The target is the N-terminal domain of a resolvase from Haloarculaceae. The site addressed by the binder, a 68-residue helical minibinder, consists mostly of loops, bordered by residues from strands and helices.

Target sequence: MSHNRRIAVYLRRPVADGTERRQTSVLGRADTLRQQRLVDEVVVTYWNRLSTGVDPRETSEIEAMEQWATDSGCSLVPAFDRHDRHSAFTGEDSVVTLPVACVAYWEDDDLLGVYPHAGPCGHCTVADGLDRIEAALLSGEPLTLAKG

Starting binder sequence: SELDENGETAEQRKARYMRQARKFKNPDHYAPVYLESHGDEKGQRIMLKAVEEVKKEKARRARGEGPN

The two are predicted to dock like this:
Amino acid sequence: MSHNRRIAVYLRRPVADGTERRQTSVLGRADTLRQQRLVDEVVVTYWNRLSTGVDPRETSEIEAMEQWATDSGCSLVPAFDRHDRHSAFTGEDSVVTLPVACVAYWEDDDLLGVYPHAGPCGHCTVADGLDRIEAALLSGEPLTLAKG
Amino acid sequence: SELDENGETAEQRKARYMRQARKFKNPDHYAPVYLESHGDEKGQRIMLKAVEEVKKEKARRARGEGPN
Repeated sequence: MSHNRRIAVYLRRPVADGTERRQTSVLGRADTLRQQRLVDEVVVTYWNRLSTGVDPRETSEIEAMEQWATDSGCSLVPAFDRHDRHSAFTGEDSVVTLPVACVAYWEDDDLLGVYPHAGPCGHCTVADGLDRIEAALLSGEPLTLAKG
Repeated sequence: SELDENGETAEQRKARYMRQARKFKNPDHYAPVYLESHGDEKGQRIMLKAVEEVKKEKARRARGEGPN
């Protein structure tokens, strides 16, 4: 059965030049998978350092990622670094400092992996996630092994 | 005390990271995710101190301070 396979890449801007080069490498890796027809599309979103909850699409996507992590026994903390902020305009609110790069893998409407994260066996980087996605797609095995 | 980019003192930030790290069976999993995600050397130093303190707490509990 063929599903629509999508890599969502989230990149924080602005960042330092060294981080920007790392972001470019992530994009190149994802685009290589698309060029090889292992995935059907790559969608790039740029985000700010902070997510304040005012953008409903961004908020919904972060909530989906958090649900994936809970279901998988993983933690997005501290990649998604939630903390309280005092603002002169809004008073106290809860915000998230967003990672410089994040990859989410989808098949149709099913979120199957979010990188980076802290898993039961250790840190899983964006590069590790891309390796796992590639290996699963080349082998035909399901990616549902995110907890490894 | 000086506030950081999040409106926290270093002690507040460390305390927050300690609360987060206590949720892991192995706090060493926590610090590498932060460094990878943010590239923030100042925050990383605070994170490493928080993880070290949590590790000491867990080691004390393992040596005989755990529940009976």

All complexes described here are computed models, and the binding outcomes are predictions drawn from them, not measurements. Mutations are always in the binder, and each variant is compared with the parent, the best design up to that point.

S37I alters a serine in helix 2 that rests against target A79 and P99 and shares a backbone hydrogen bond with target V100. S37I is predicted to leave the binder holding the target far less tightly. No reliable bound arrangement emerges, suggesting that a branched side chain does not fit where the two backbones meet.

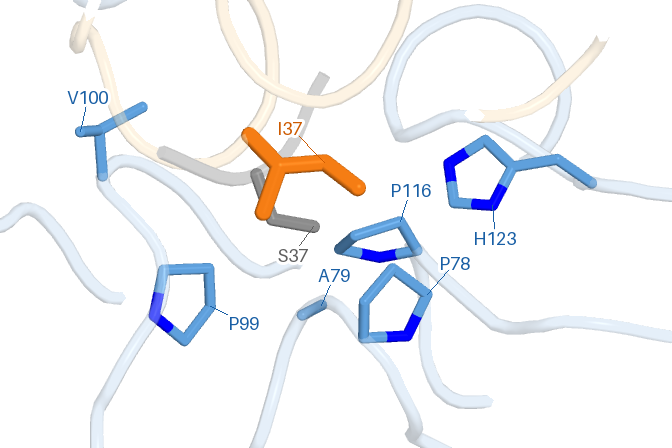
S37I near target A79, P99 and V100, with the old side chain in gray, the new one in orange and target residues in blue. These views use one predicted model apiece and draw its polar contacts as dashes; the text follows the consensus of the predictions, so the two can differ.

N6D changes a loop asparagine that hydrogen-bonds to target R49 and H83. For this variant, the modelled association is disfavored relative to the parent. The aspartate forms a salt bridge with R49, but the bond to H83 disappears, as does one between binder Y17 and target D81. The new charge pair apparently does not repay these losses.

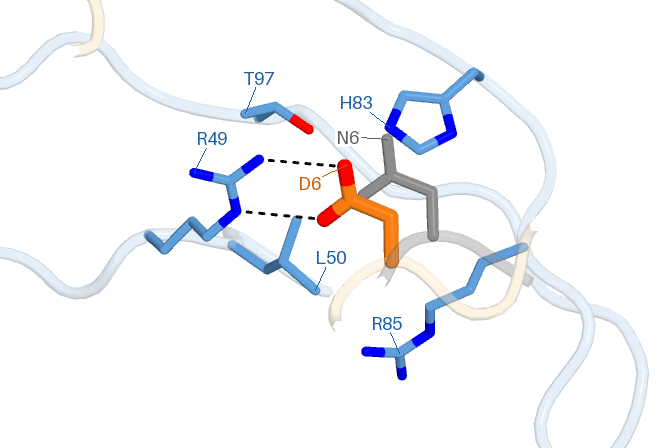
N6D beside target R49, H83 and R85.

F24K replaces a loop phenylalanine lying against target S75 and A118. The result is a large predicted loss of affinity. The binder cannot be placed with confidence, perhaps because a flexible, charged lysine is a poor substitute for a nonpolar ring.

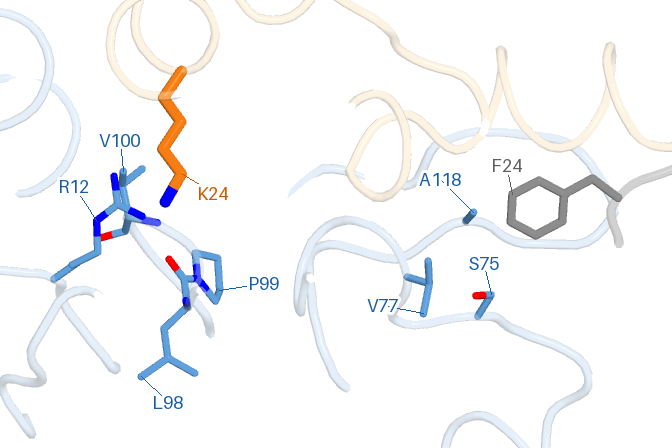
F24K, superimposed on the parent's pose, with target S75, V77 and A118.

E36G removes a helix 2 side chain that forms a salt bridge with target R22 and contacts target H123 and T125. The prediction is a worse binder. Glycine only grazes target R22 and V100, and besides giving up the charge pair it may loosen the helix.

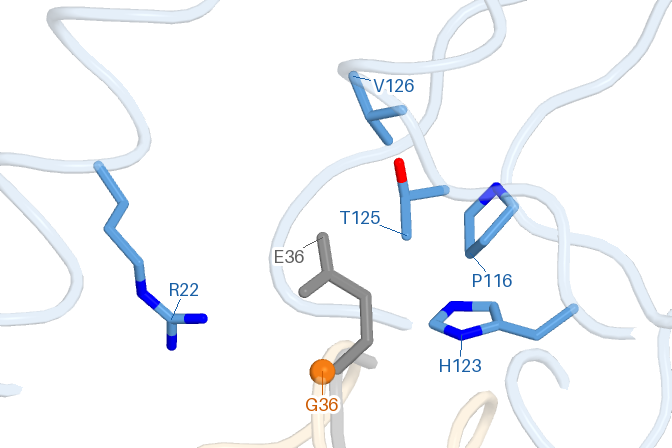
E36G with target R22, H123 and T125.

V33A/E36Y changes the same glutamate along with a valine that sits against target P78, A79 and H123. Computed binding is essentially unaltered, and the parent is retained. The alanine keeps A79 and H123, while the tyrosine touches only H123. New contacts elsewhere, including a hydrogen bond from binder H29 to the backbone of target P120, may offset the lost salt bridge.

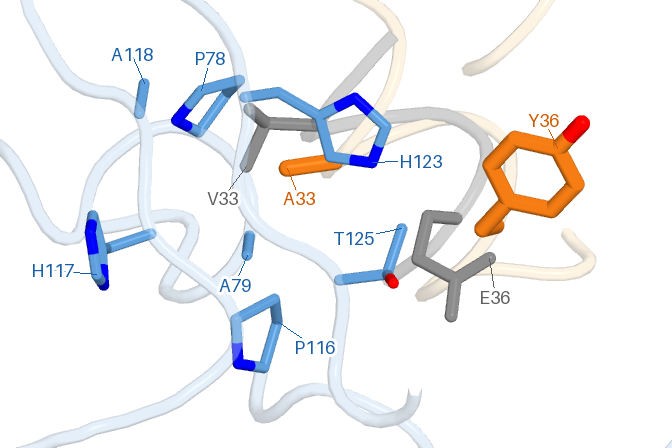
V33A/E36Y with target P78, A79, H123 and T125.

E8D/E36F shortens a loop residue with no stable target contact and replaces the glutamate paired with target R22. Against the parent, this variant is expected to bind far more weakly. Its placement is uncertain, so contacts cannot explain why it fares so differently from the tyrosine-bearing variant, and neither mutation can be blamed alone.

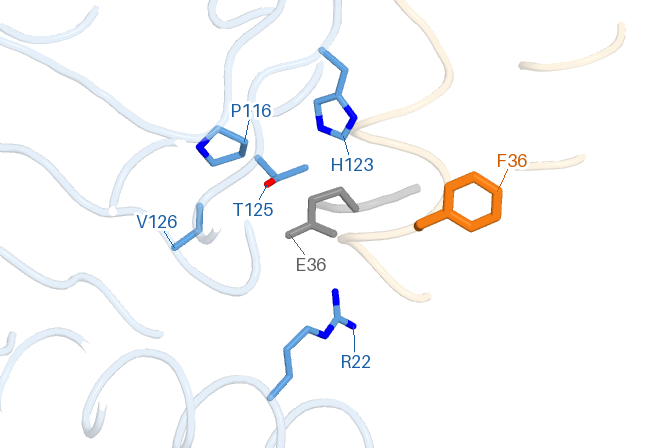
E36F, superimposed on the parent's pose, with target R22, H123 and T125.

E5R/V33L changes a loop glutamate touching target R49 and the valine facing target P78, A79 and H123. The pair is predicted to leave binding about as tight as before and is not adopted. Leucine trades A79 for target P116, H117 and A118. The arginine gains a backbone hydrogen bond with R49 but brings two positive charges together, so favorable and unfavorable effects may cancel.

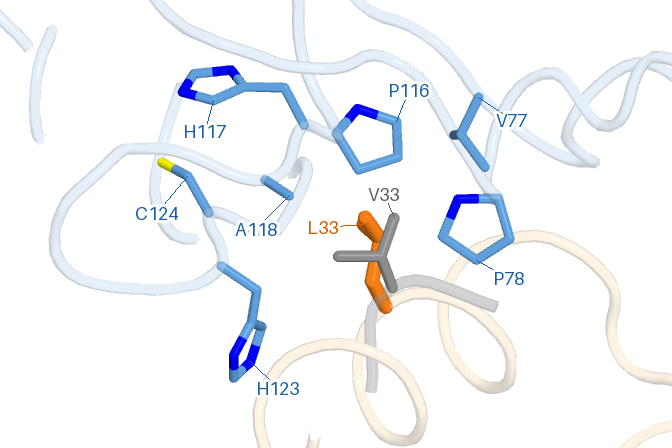
V33L among target P78, P116, H117, A118 and H123.

R16Q/S37W replaces a helix 1 arginine, which pairs with target D81 and leans on target H83, and the serine beside target V100. Modelled association is strongly disfavored relative to the parent, with no dependable pose. Tryptophan may crowd the site as isoleucine seems to, although loss of the salt bridge could also contribute.

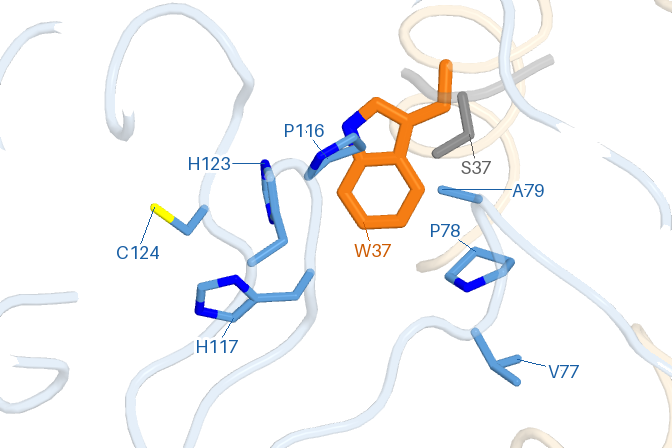
S37W with target P78, A79, P116 and H123.

R16M/E36N neutralizes the binder's salt-bridge partners for target D81 and R22. Predicted affinity falls sharply. No well-defined complex forms, plausibly because these charge pairs help orient the binder, but their separate contributions are unresolved.

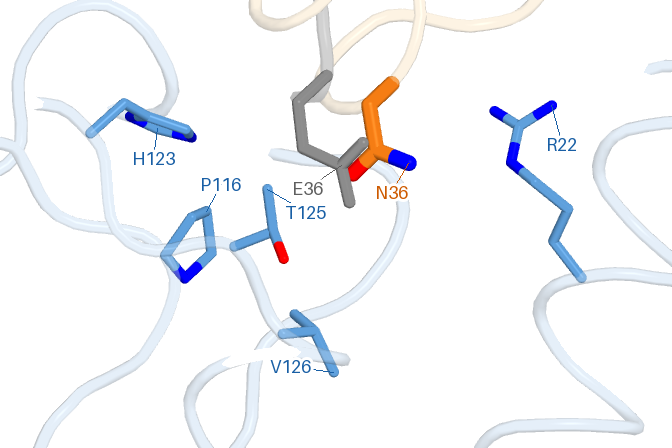
E36N with target R22, H123 and T125.

V33L/E41K changes the valine on target P78, A79 and H123 together with a helix 3 glutamate that has no persistent target contact. The prediction is a better binder, and this variant becomes the parent. Leucine again spans target P78, P116, H117, A118 and H123, while the lysine finds no steady partner. Fuller packing is a plausible cause, but leucine gave no net gain alongside E5R, and an indirect effect of E41K cannot be excluded.

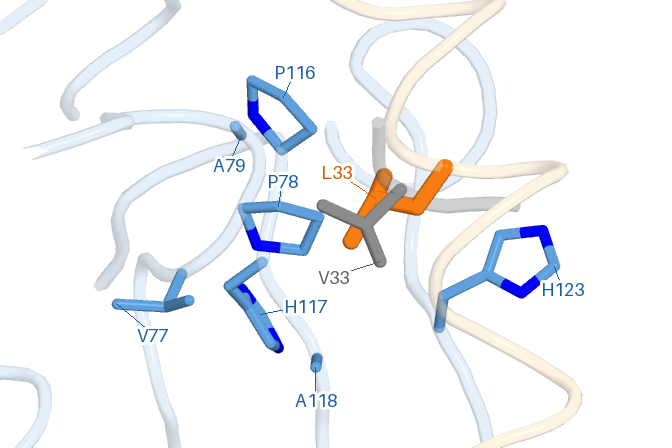
V33L with target P78, A79, P116, H117, A118 and H123.

L33I swaps that leucine, with its reach from target P78 to P116 and H117, for its isomer. Computed binding is weaker. Isoleucine picks up target A79 but loses P116 and H117, which suggests that side-chain shape matters here in addition to hydrophobicity.

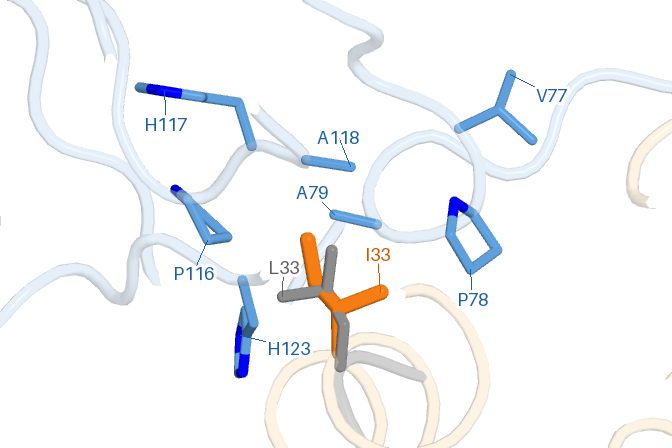
L33I with target P78, A79, P116 and H117.

G39D adds a side chain in the loop after helix 2, where glycine makes no lasting target contact. The variant is predicted to bind more tightly than the parent and is carried forward. Aspartate forms a salt bridge with target R12 and hydrogen bonds to target T19 and the backbone of target A16. Its carboxylate appears to suit a polar, positively charged patch that glycine could not engage.

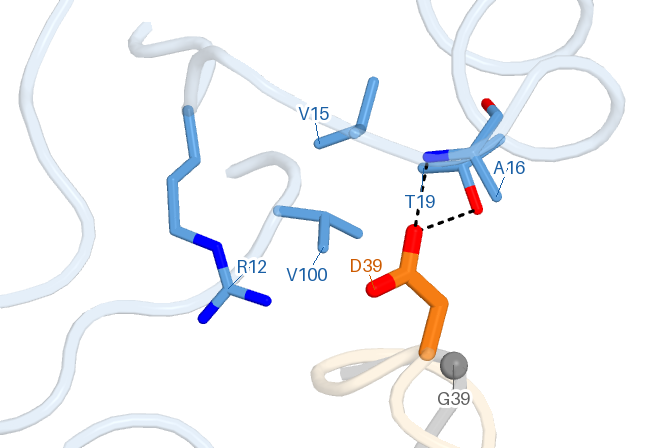
G39D with target R12, A16 and T19.

D39Y puts an aromatic ring in place of the aspartate linked to target R12, A16 and T19. This is expected to leave the binder much less tightly bound. Tyrosine merely brushes target T19 and R22, the binder shifts, and its E5 and N6 lose hold of target R49. Both the missing charge and the added bulk probably contribute.

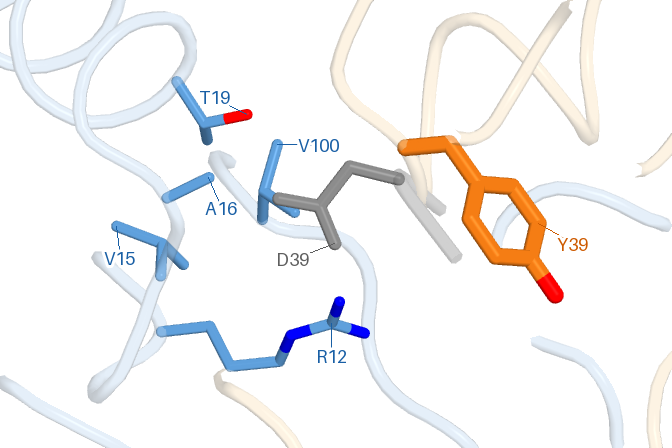
D39Y with target R12, A16 and T19.

E36K reverses the charge of a glutamate that, in this parent, contacts target P116 and T125 and hydrogen-bonds with target R22, H123 and V126, partly through backbone atoms. Predicted association is heavily disfavored relative to the parent. No credible pose is found; lysine presumably cannot replace the carboxylate as a hydrogen-bond acceptor and may be repelled by R22.

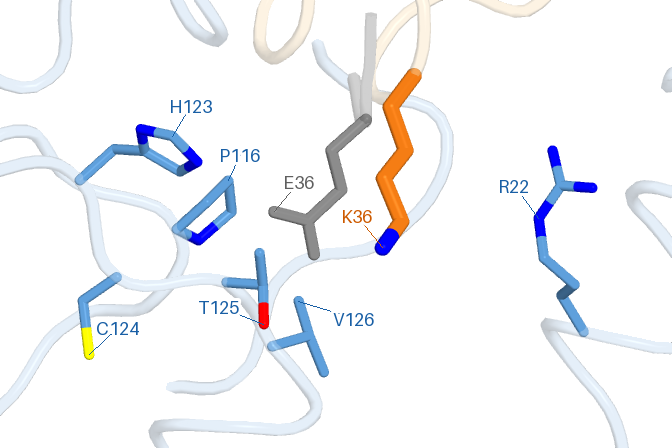
E36K with target R22, H123, T125 and V126.

H29F/L33F alters a helix 2 histidine resting on target G122 and the leucine nestled among target P78, A79, P116 to A118, and H123. The outcome is a large loss in predicted affinity. Binder F29 has no steady partner, whereas F33 keeps the leucine's contacts and adds target L76 and V77. The larger ring may overfill the space, or the histidine may be missed; the paired mutations leave this open.

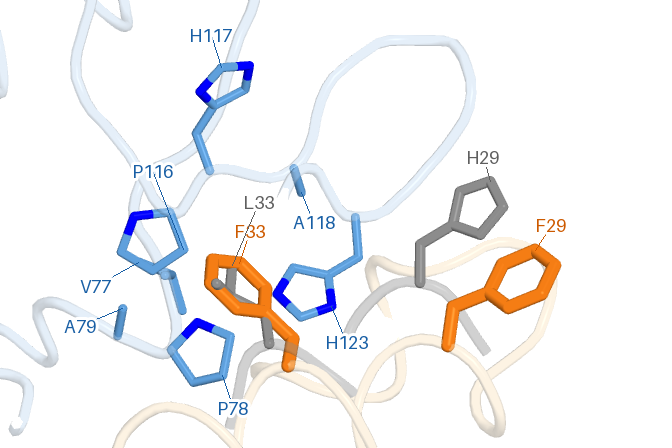
H29F/L33F with target V77, P78, P116 and H123.

P32N/D39E changes a helix 2 proline touching target H123 and lengthens the aspartate bound to target R12, A16 and T19. No appreciable change in binding is predicted, and the parent stays. Asparagine still touches H123. Glutamate lacks the salt bridge but keeps the hydrogen bonds and lies against target V15 and A16, which may compensate.

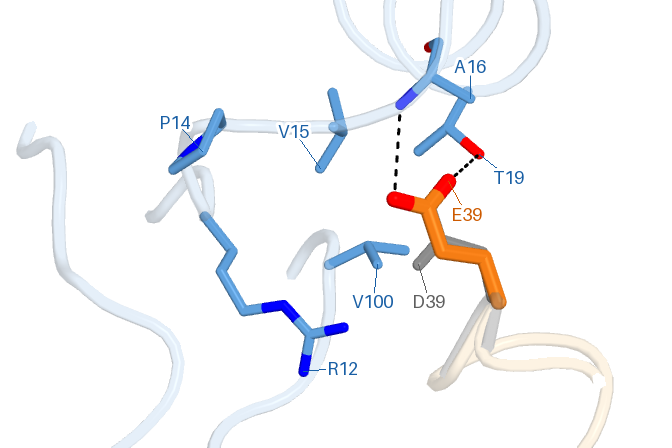
D39E with target R12, V15, A16 and T19.

Y17F removes the hydroxyl from a helix 1 tyrosine that now only skims target D81. Computed binding is weaker. Phenylalanine is just as peripheral, so local contacts do not explain the result. The effect may be indirect, since hydrogen bonds from binder Q20 to target D81 and from binder E36 to target H123 are lost.

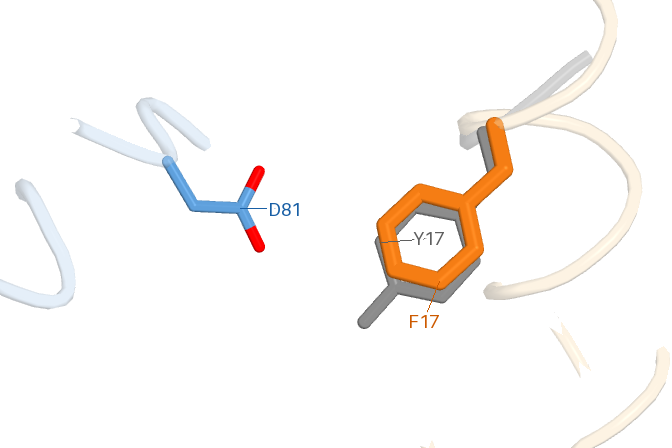
Y17F beside target D81.

E36V places a branched, nonpolar residue where glutamate engages target R22, H123 and V126. Compared with the parent, the variant is predicted to bind far more weakly. It has no trustworthy pose, possibly because valine offers no side-chain hydrogen bonds and is poorly suited to a helix.

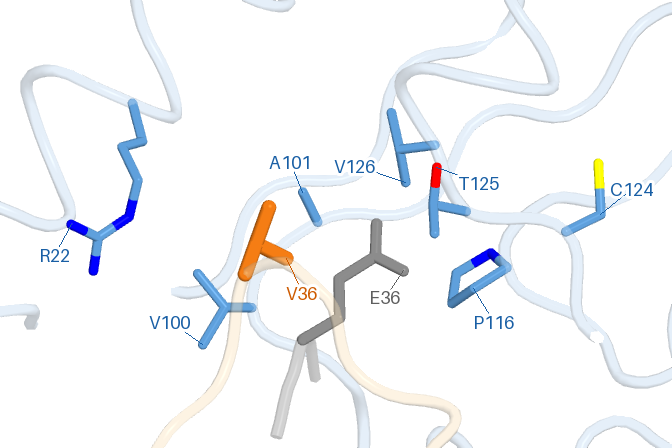
E36V with target R22, P116, T125 and V126.

Y34A truncates a helix 2 tyrosine lying on target P78. The mutation is predicted to leave binding much looser. Alanine still touches P78, but binder L33 loses target A79 and P116, and binder E36 also loses P116. The ring may therefore help seat the helix as a whole.

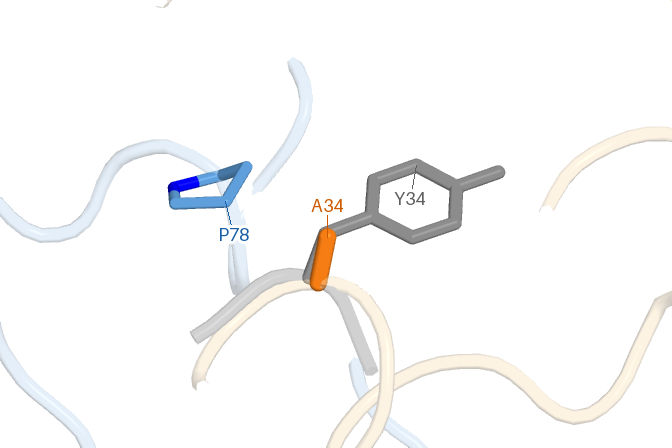
Y34A beside target P78.

The best design overall carries V33L/G39D/E41K. It is predicted to bind far better than the starting design, and its interface is modelled with confidence.

Final binder sequence: SELDENGETAEQRKARYMRQARKFKNPDHYAPLYLESHDDKKGQRIMLKAVEEVKKEKARRARGEGPN

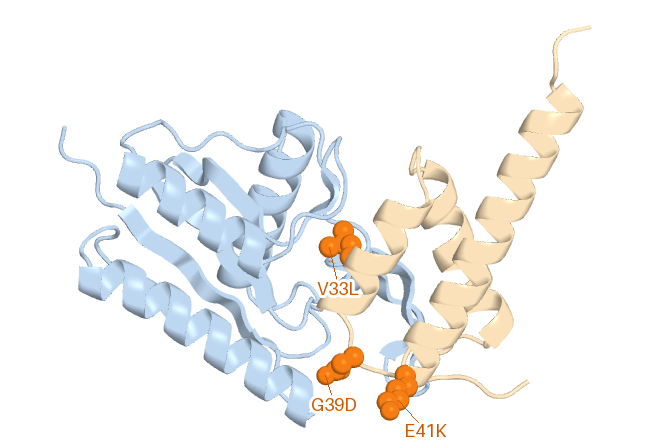
The final complex, with the target in pale blue, the binder in pale orange and the side chains of V33L/G39D/E41K as orange spheres.

For this target, the predictions favor an interface built around binder helix 2 and the loop that follows it. Position 33 is best served by leucine, reaching from target P78 to P116, H117 and H123, with the tyrosine at 34 alongside. Position 36 favors glutamate near target R22 and H123, position 37 a small serine where the backbone pairs with target V100, and position 39 an acidic side chain directed at target R12, A16 and T19. Binder H38 also bonds to target R12, P78 and A79, although no variant tests it. Farther out, the models favor keeping binder N6, Y17 and F24, and probably R16 opposite target D81, while the contribution of binder K41 remains unresolved.

The predictions argue against bulk at binder positions 37 and 39, lysine at 24 or 36, β-branching at 33 or 36, and truncation at 34 or 36. An added salt bridge or a wider set of contacts does not by itself ensure tighter predicted binding, particularly when existing interactions are lost in exchange.